# Nanobody mutations against a Paenibacillus STAS-like protein

The nanobody covers a surface of helices, strand and adjoining loop on a STAS-like domain-containing protein from Paenibacillus. Charged side chains lie alongside hydrophobic ones there. All structures and binding effects described here come from computational prediction, with no laboratory testing.

Target sequence: MEIKIQNIVGDNCITREDGQKVYELIFPLLQRKDVVTLDFNNIGVFTSPFLNSAIGPLFKDFSREELREQLLFVNINSVGKSLMKIVIENSSRYYSDEKFRKVHDDILSENEDDGEEN

Starting nanobody: DVQLVESGGGVVQPGGSLRLSCVASGYTSSIYRVGWYRQAPGKEREKVAHILDSGSTYYADSAKGRFTISRDESKNTVYLQMNSLRPEDTAAYYCRALTEWGFDEYWGQGTLVTVSS

The two are predicted to dock like this:
Amino acid sequence: MEIKIQNIVGDNCITREDGQKVYELIFPLLQRKDVVTLDFNNIGVFTSPFLNSAIGPLFKDFSREELREQLLFVNINSVGKSLMKIVIENSSRYYSDEKFRKVHDDILSENEDDGEEN
Amino acid sequence: DVQLVESGGGVVQPGGSLRLSCVASGYTSSIYRVGWYRQAPGKEREKVAHILDSGSTYYADSAKGRFTISRDESKNTVYLQMNSLRPEDTAAYYCRALTEWGFDEYWGQGTLVTVSS
């Protein structure tokens, strides 16, 4: 499935709102196990708010490995690549830690303090 | 940079077999995904198959059960074994390499496959 980003947001990837449009479009495709290719041809400007809202929340519901196999970013300029790498790394870490905290909190077990010599 | 060179195309009768090769050179350690695409005259280019650095494979419905993609890392080569070939498989076949997340994309020049009696 190829999606031309210019057709959704115009010439620039700037606003959080436009990023959310992209997120909402691709989420159901990823749920169906489709390979989704985002084509950034003719996009001149990228921002962190756009990329964080478009891509970041995907890591809540999909593992890094699932996204790595299903999601491609093609024809993206050098600034966009750099920002996307940061968004992927930060979102992957954040939601991996969140999943761990949620599982831990649900069990509600008290153990010895980590600082005790044992 | 990565360079891709395809080979193994030719003319074959229906029901025949061909093995395509895609040899990669240059900065090949960055390659995450290698795929085969084809374009018949007057038609849009379509995916045939791909293989990931993990060894996981994908096949289009038109290729399932007839084509096999494989990799020899020691030769930086990806193969497409095509069996039970049909006239509708006639196309130019292209190798495509992508780095992780598709950030960089490389194409070969293509190799022609003709299936006719």

Numbering runs sequentially along each chain, without an antibody numbering scheme. Mutations are always in the nanobody, and each candidate is compared with the parent, the best design so far.

## 1. Tyr58 and Gly102

Mutating tyrosine 58 to arginine and glycine 102 to proline appears highly detrimental to predicted binding. In the parent, Tyr58 of CDR2 has no stable contact, and Gly102 of CDR3 grazes target Leu72, Phe73 and Val74. The candidate cannot be placed reliably. Proline may restrict the loop's backbone, though either mutation could be responsible.

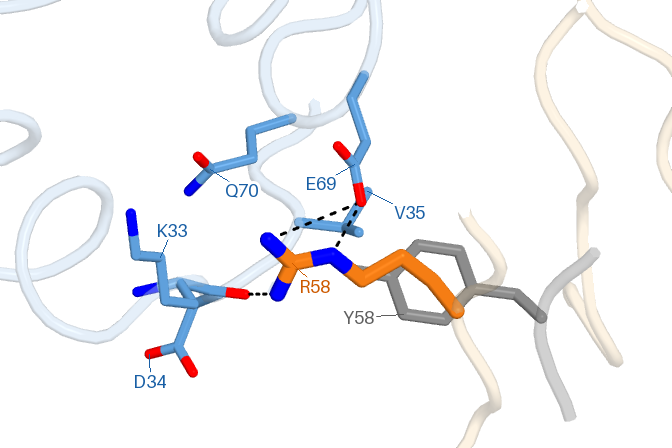
Tyrosine 58 to arginine near target Asp34, Val35, Glu69 and Gln70, with the old side chain gray, the new one orange and target residues blue. The close-ups each come from a single predicted structure, whose polar contacts are dashed; the text follows the consensus of the predictions, so the two can differ.

## 2. Phe103

For phenylalanine 103 to tyrosine, the computed effect on binding is about neutral. This CDR3 ring keeps its packing on target Lys81, Met84 and Lys85, but loses Phe73, Ile76 and its backbone hydrogen bond to Lys81. The contacts do not explain why this costs so little. The parent stays.

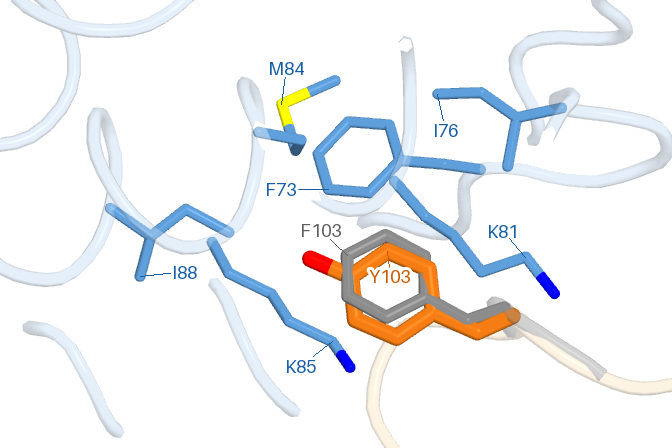
Phenylalanine 103 to tyrosine among target Phe73, Ile76, Lys81, Met84 and Lys85.

## 3. Asp53, Glu100 and Phe103

Should aspartate 53 to serine, glutamate 100 to tryptophan and phenylalanine 103 to leucine be made, predicted recognition deteriorates sharply. Positions 53 and 100 lose their salt bridges to target Arg68, plausibly a cost that Trp100 cannot repay by packing on Arg68 and Glu69. Leu103 covers less of the target, and binder Tyr32 and Arg33 lose their contacts, although binder Asp104 gains a bridge to target Lys85.

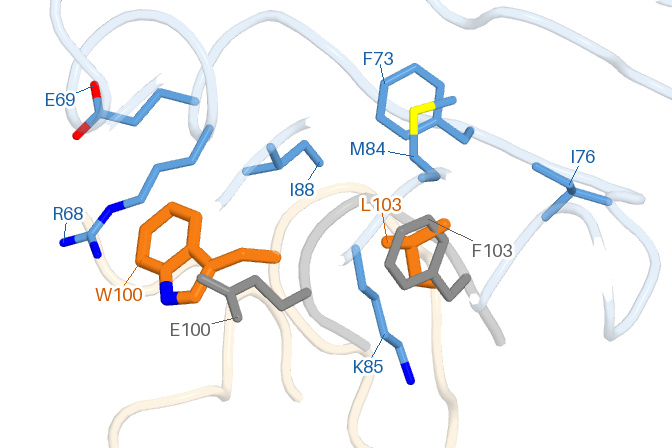
Phenylalanine 103 to leucine and glutamate 100 to tryptophan, with target Arg68, Glu69, Phe73, Met84 and Lys85.

## 4. Ser54, Ser56 and Trp101

Serine 54 to isoleucine, serine 56 to glutamine and tryptophan 101 to tyrosine give what is predicted to be a much poorer binder. Both CDR2 positions remain marginal contacts. Tyr101 keeps the packing on target Leu67, Arg68, Phe73 and Ile88 and adds Leu71, while binder Arg33 leaves target Leu72. These modest shifts do not account for so large a drop.

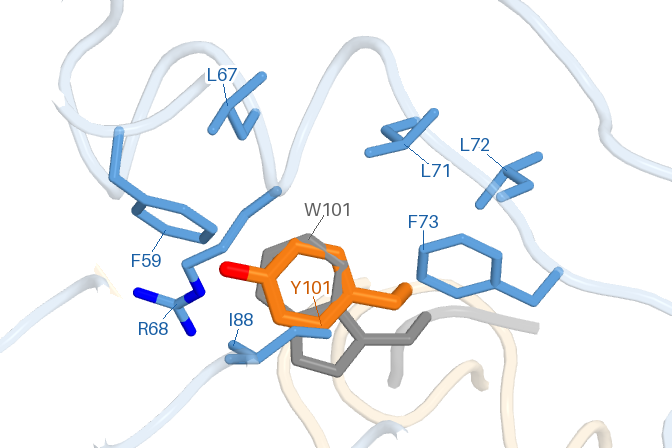
Tryptophan 101 to tyrosine among target Leu67, Arg68, Leu71, Phe73 and Ile88.

## 5. Tyr32 and Asp53

Tyrosine 32 to leucine with aspartate 53 to serine appears very damaging to modelled binding. Leu32 in CDR1 still packs on target Arg68 and adds Glu69. Ser53 trades the Arg68 salt bridge for hydrogen bonding to Glu69. Binder Arg33 loses its hold on the target's Glu69 backbone and Leu72, suggesting that the new contacts displace useful ones.

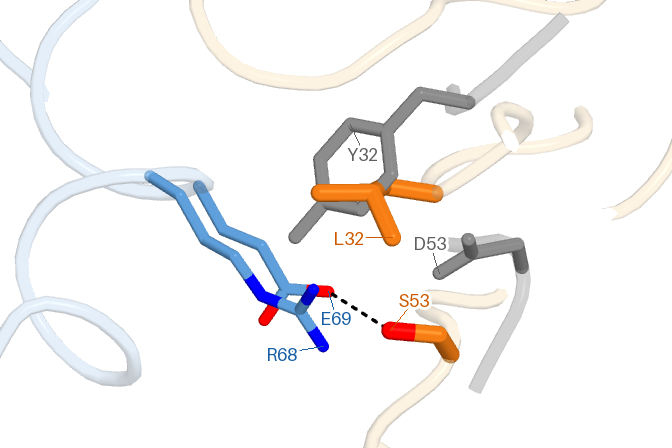
Tyrosine 32 to leucine and aspartate 53 to serine beside target Arg68 and Glu69.

## 6. Phe103 and Glu105

The predicted effect of phenylalanine 103 to leucine plus glutamate 105 to proline is unfavorable. The smaller Leu103 loses target Ile76 and Met84, and Pro105 gives up a faint contact with target Asn75. Binder Glu100 gains a salt bridge to target Arg64, but binder Arg33 loses its hydrogen bond. Reduced packing or a stiffer CDR3 could be the cause.

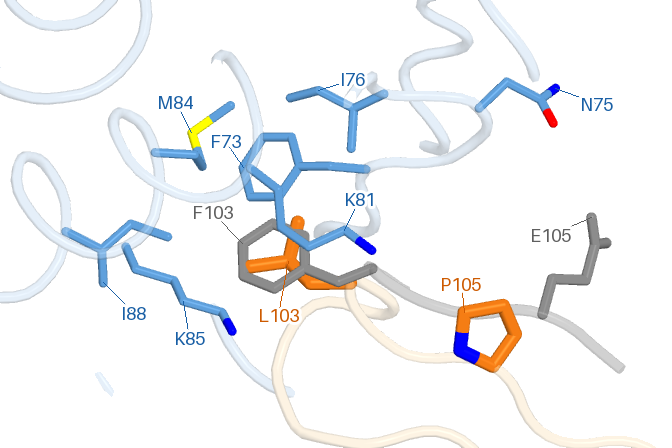
Phenylalanine 103 to leucine and glutamate 105 to proline, with target Phe73, Asn75, Ile76, Lys81 and Met84.

## 7. Ser54 and Asp104

If serine 54 to asparagine and aspartate 104 to tryptophan are made, recognition is expected to deteriorate. Position 54 remains peripheral, while Trp104 in CDR3 replaces a salt bridge to target Lys81 with packing alone. Losing that charge pairing is the likelier cause.

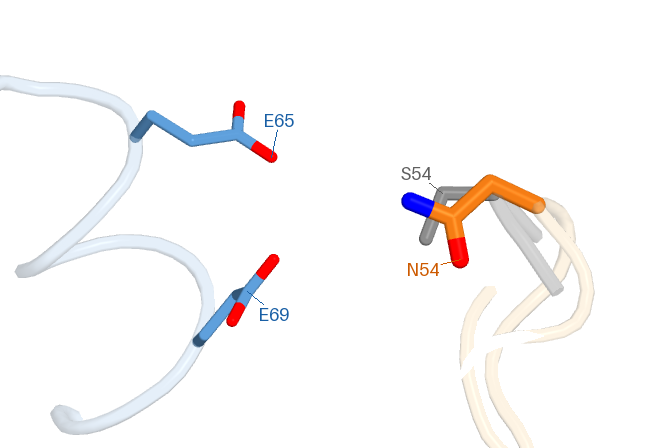
Serine 54 to asparagine near target Glu65 and Glu69.

## 8. Leu52, Ser54 and Gly102

Leucine 52 to methionine, serine 54 to tryptophan and glycine 102 to tyrosine yield a far poorer predicted binder. No dependable pose emerges. In the parent, Leu52 of CDR2 packs on target Glu69, while Ser54 and Gly102 only skim the surface. Large rings may not fit at those small positions.

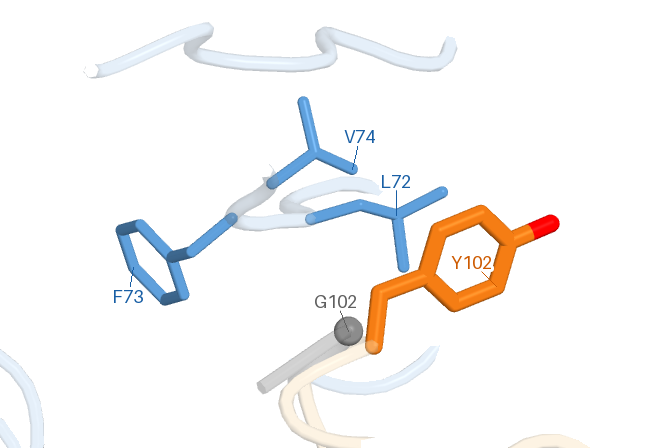
Glycine 102 to tyrosine beside target Leu72, Phe73 and Val74.

## 9. Tyr32, Gly102 and Phe103

Tyrosine 32 to glutamate, glycine 102 to valine and phenylalanine 103 to aspartate appear severely detrimental to computed binding. The complex is too uncertain to read contacts from. Aspartate puts a charge where a ring lay against target Phe73, Ile76 and Met84, and valine may crowd the target strand.

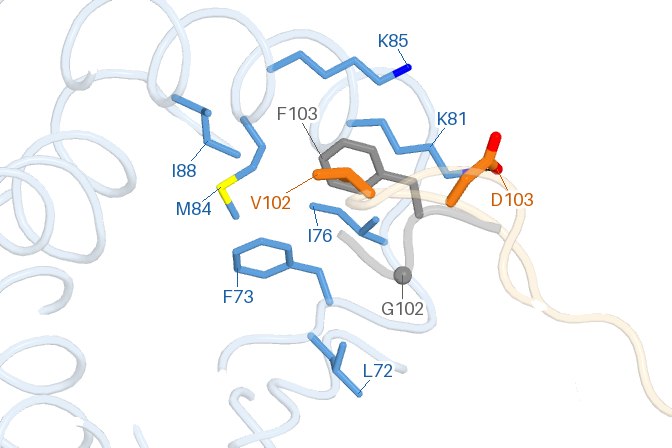
Phenylalanine 103 to aspartate and glycine 102 to valine, with target Leu72, Phe73, Ile76 and Met84.

## 10. Ser56, Tyr58 and Glu100

For serine 56 to arginine, tyrosine 58 to asparagine and glutamate 100 to aspartate, the predicted effect is favorable. Where serine only brushed target Glu69, the long, positive Arg56 packs against it and forms a salt bridge. Asp100 preserves the packing and bridge to target Arg68, and position 58 still has no stable contact. The new charge pair is a plausible but untested explanation. This candidate becomes the parent.

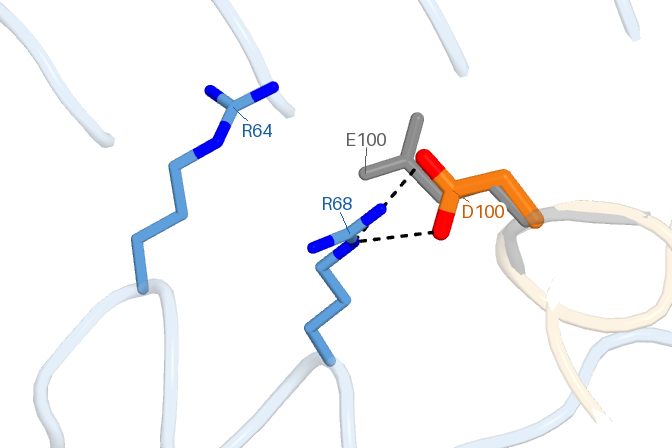
Glutamate 100 to aspartate near target Arg64 and Arg68.

## 11. Tyr32, Leu52 and Trp101

Should tyrosine 32 to histidine, leucine 52 to asparagine and tryptophan 101 to glutamate be introduced, modelled recognition falls steeply. No convincing pose remains. All these positions pack on the target in the parent, and a charged glutamate seems especially ill suited to Trp101's place against target Leu67, Phe73 and Ile88.

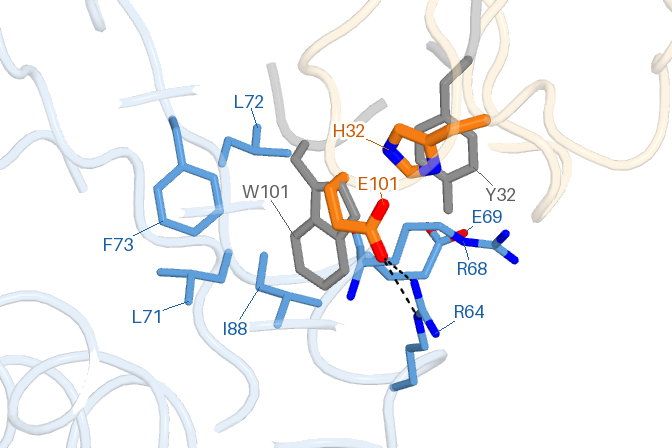
Tryptophan 101 to glutamate and tyrosine 32 to histidine, with target Arg68, Glu69, Phe73 and Ile88.

## 12. Asp100 and Gly102

Aspartate 100 to arginine with glycine 102 to serine makes a binder predicted to be far poorer than the parent. Its placement is unresolved. Arg100 may repel target Arg68, the aspartate's former partner, and even serine may be too much at position 102.

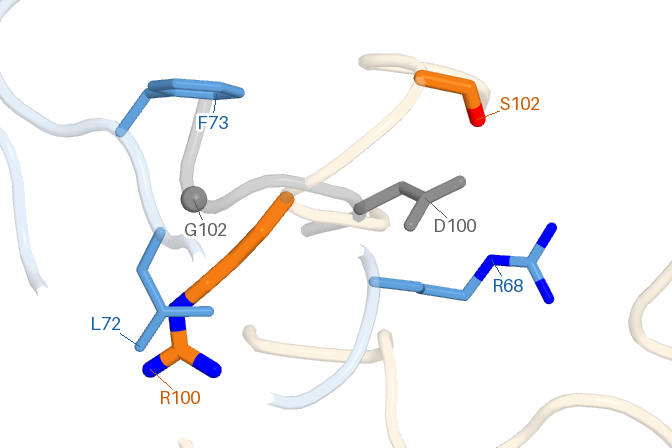
Aspartate 100 to arginine and glycine 102 to serine near target Arg68, Leu72 and Phe73.

## 13. Leu52 and Arg56

Leucine 52 to lysine with arginine 56 to leucine appears strongly detrimental to predicted binding. The salt bridge to target Glu69 moves from position 56 to 52, and binder Tyr32 gains a hydrogen bond to the target's Arg68 backbone. However, binder Arg33 loses its hydrogen bond, and both it and binder Leu98 leave target Leu72. The position of the positive charge seems to matter.

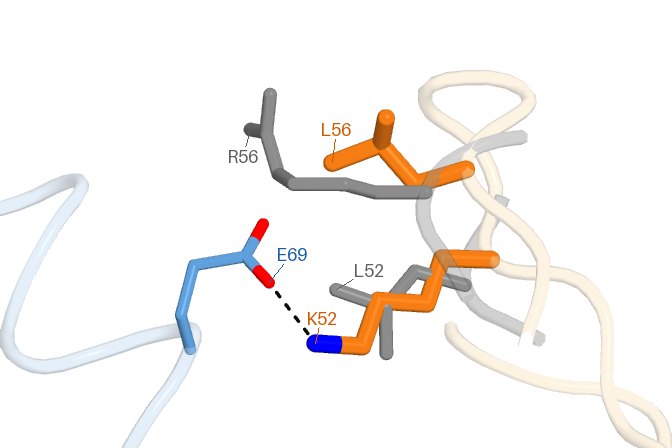
Leucine 52 to lysine and arginine 56 to leucine around target Glu69.

## 14. Gly102 and Glu105

The computed effect of glycine 102 to leucine plus glutamate 105 to serine is highly unfavorable. Both positions touch the target only lightly in the parent, yet the candidate has no reliable pose. Every Gly102 replacement has ended this way, suggesting a need for glycine's small size or flexibility, although none was tried alone.

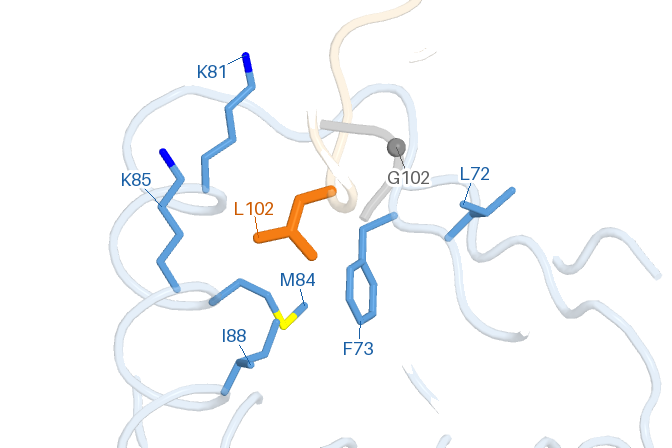
Glycine 102 to leucine, overlaid on the earlier design's pose, near target Leu72 and Phe73.

## 15. Tyr32 and Leu98

If tyrosine 32 to serine and leucine 98 to glycine are made, predicted recognition continues roughly unaltered. Ser32 keeps only a light touch on target Arg68, and Gly98 in CDR3 gives up the packing on target Leu72. Binder Arg33 gains a hydrogen bond to the Arg68 backbone, which may compensate. The parent stays.

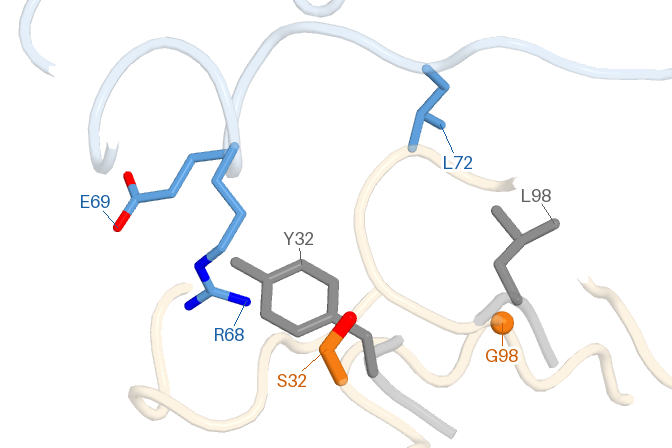
Tyrosine 32 to serine and leucine 98 to glycine, with target Arg68, Glu69 and Leu72.

## 16. Trp101

Tryptophan 101 to tyrosine alone gives a poorer predicted binder. Tyr101 keeps the old packing and the backbone pairing with target Phe73, and adds target Leu71. Binder Phe103 also reaches target Ile88. The contacts do not explain the decline, but tryptophan's larger ring system may fill the site better.

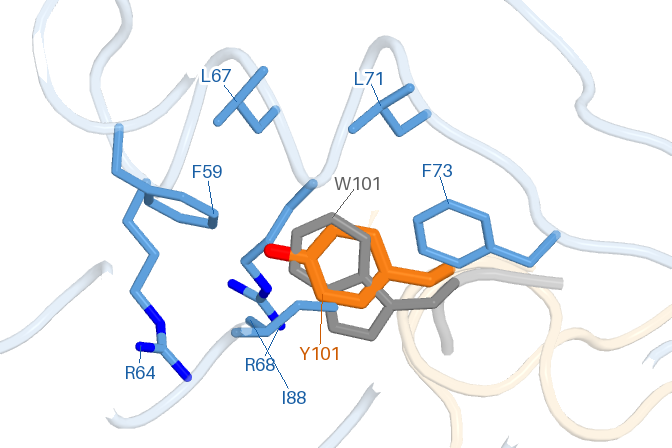
Tryptophan 101 to tyrosine among target Leu67, Arg68, Leu71, Phe73 and Ile88.

## 17. Asp53 and Leu98

Aspartate 53 to serine with leucine 98 to phenylalanine appears beneficial to modelled binding. Ser53 gives up the salt bridge to target Arg68, while Phe98 extends the packing from target Leu72 to Val74. Binder Arg33 gains a hydrogen bond to the Arg68 backbone, and binder Trp101 reaches target Leu71.

Broader hydrophobic coverage may outweigh the lost bridge. Serine 53 also featured in candidates 3 and 5, so their declines may owe more to the accompanying mutations. This candidate becomes the parent.

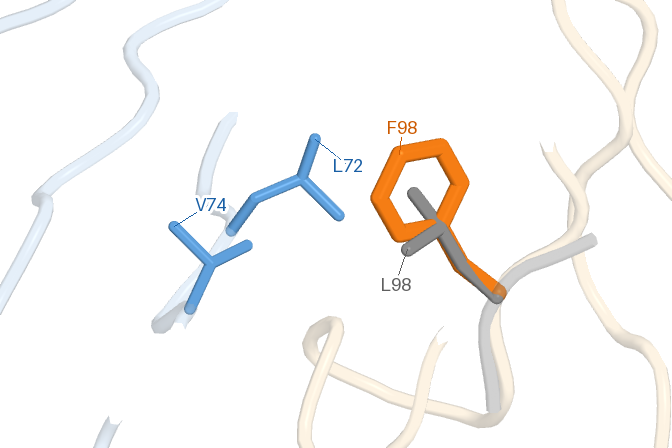
Leucine 98 to phenylalanine beside target Leu72 and Val74.

## 18. Glu105

For glutamate 105 to aspartate, the predicted effect is favorable. The shorter side chain keeps the same charge and the same glancing contact with target Val74 and Asn75, so the contacts offer no explanation. The mutation is carried forward into the parent.

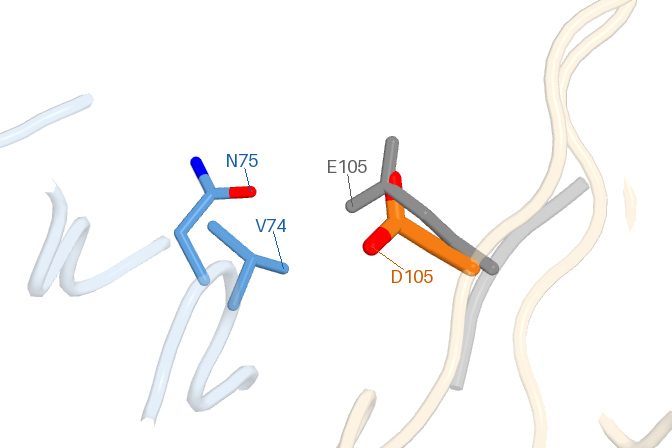
Glutamate 105 to aspartate near target Val74 and Asn75.

## 19. Arg96, Asp104 and Asp105

Should arginine 96 to methionine, aspartate 104 to glutamate and aspartate 105 to tyrosine be made in CDR3, recognition is predicted to deteriorate. Met96 loses a faint contact with target Val74, and Glu104 keeps the bridge to target Lys81. Tyr105 packs on Val74 and hydrogen-bonds to target Asn75, and binder Phe103 picks up target Ile76. Binder Phe98 loses Val74, however, so the tyrosine may be competing for that surface.

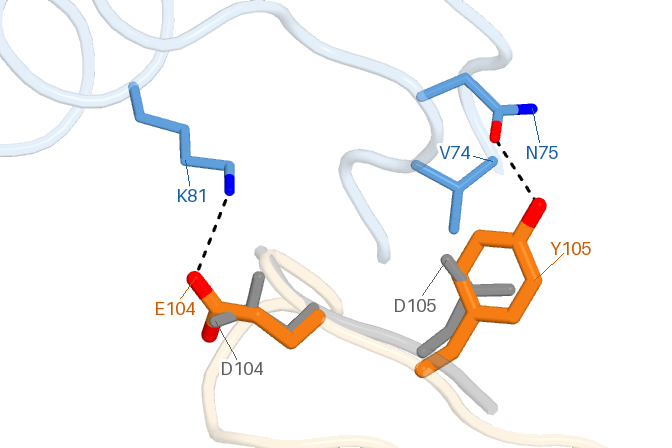
Aspartate 105 to tyrosine and aspartate 104 to glutamate, with target Val74, Asn75 and Lys81.

## The best design

Candidate 18 is the best overall, with a confidently modelled interface and far better predicted binding than the start. It carries Ser53, Arg56, Asn58, Phe98, Asp100 and Asp105.

Final nanobody: DVQLVESGGGVVQPGGSLRLSCVASGYTSSIYRVGWYRQAPGKEREKVAHILSSGRTNYADSAKGRFTISRDESKNTVYLQMNSLRPEDTAAYYCRAFTDWGFDDYWGQGTLVTVSS

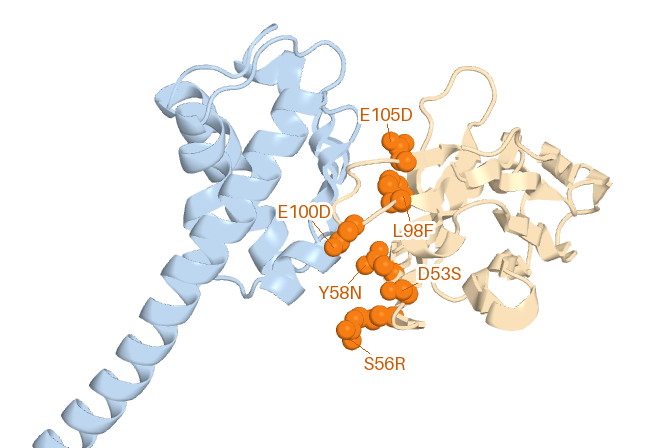
The final complex, with the target pale blue, the nanobody pale orange and side chains that differ from the start as orange spheres.

## What the predictions favor

The predictions favor an aromatic CDR3 over the target's hydrophobic residues. Trp101 packs on target Leu67, Arg68, Phe73 and Ile88 and pairs with the Phe73 backbone. Phe103 lies against target Phe73, Lys81, Met84 and Lys85, with tyrosine tolerated in its place. Phe98 covers target Leu72 and Val74, and Gly102 is best left unchanged.

Around this core, they favor complementary charges: Asp100 facing target Arg68, Asp104 facing target Lys81 and Arg56 facing target Glu69. Aspartate is preferred to glutamate at binder position 105. Binder Arg33 holds the target's Arg68 and Glu69 backbone and packs on Leu72, while binder Tyr32, His50 and Leu52 pack on target Arg68, Val35 and Glu69, respectively.

The predictions argue against shrinking Trp101, putting charges at binder positions 101 or 103, removing the acids at 100 or 104, and adding contacts that dislodge Arg33. Most of these warnings rest on combined mutations, so the share of each remains an inference.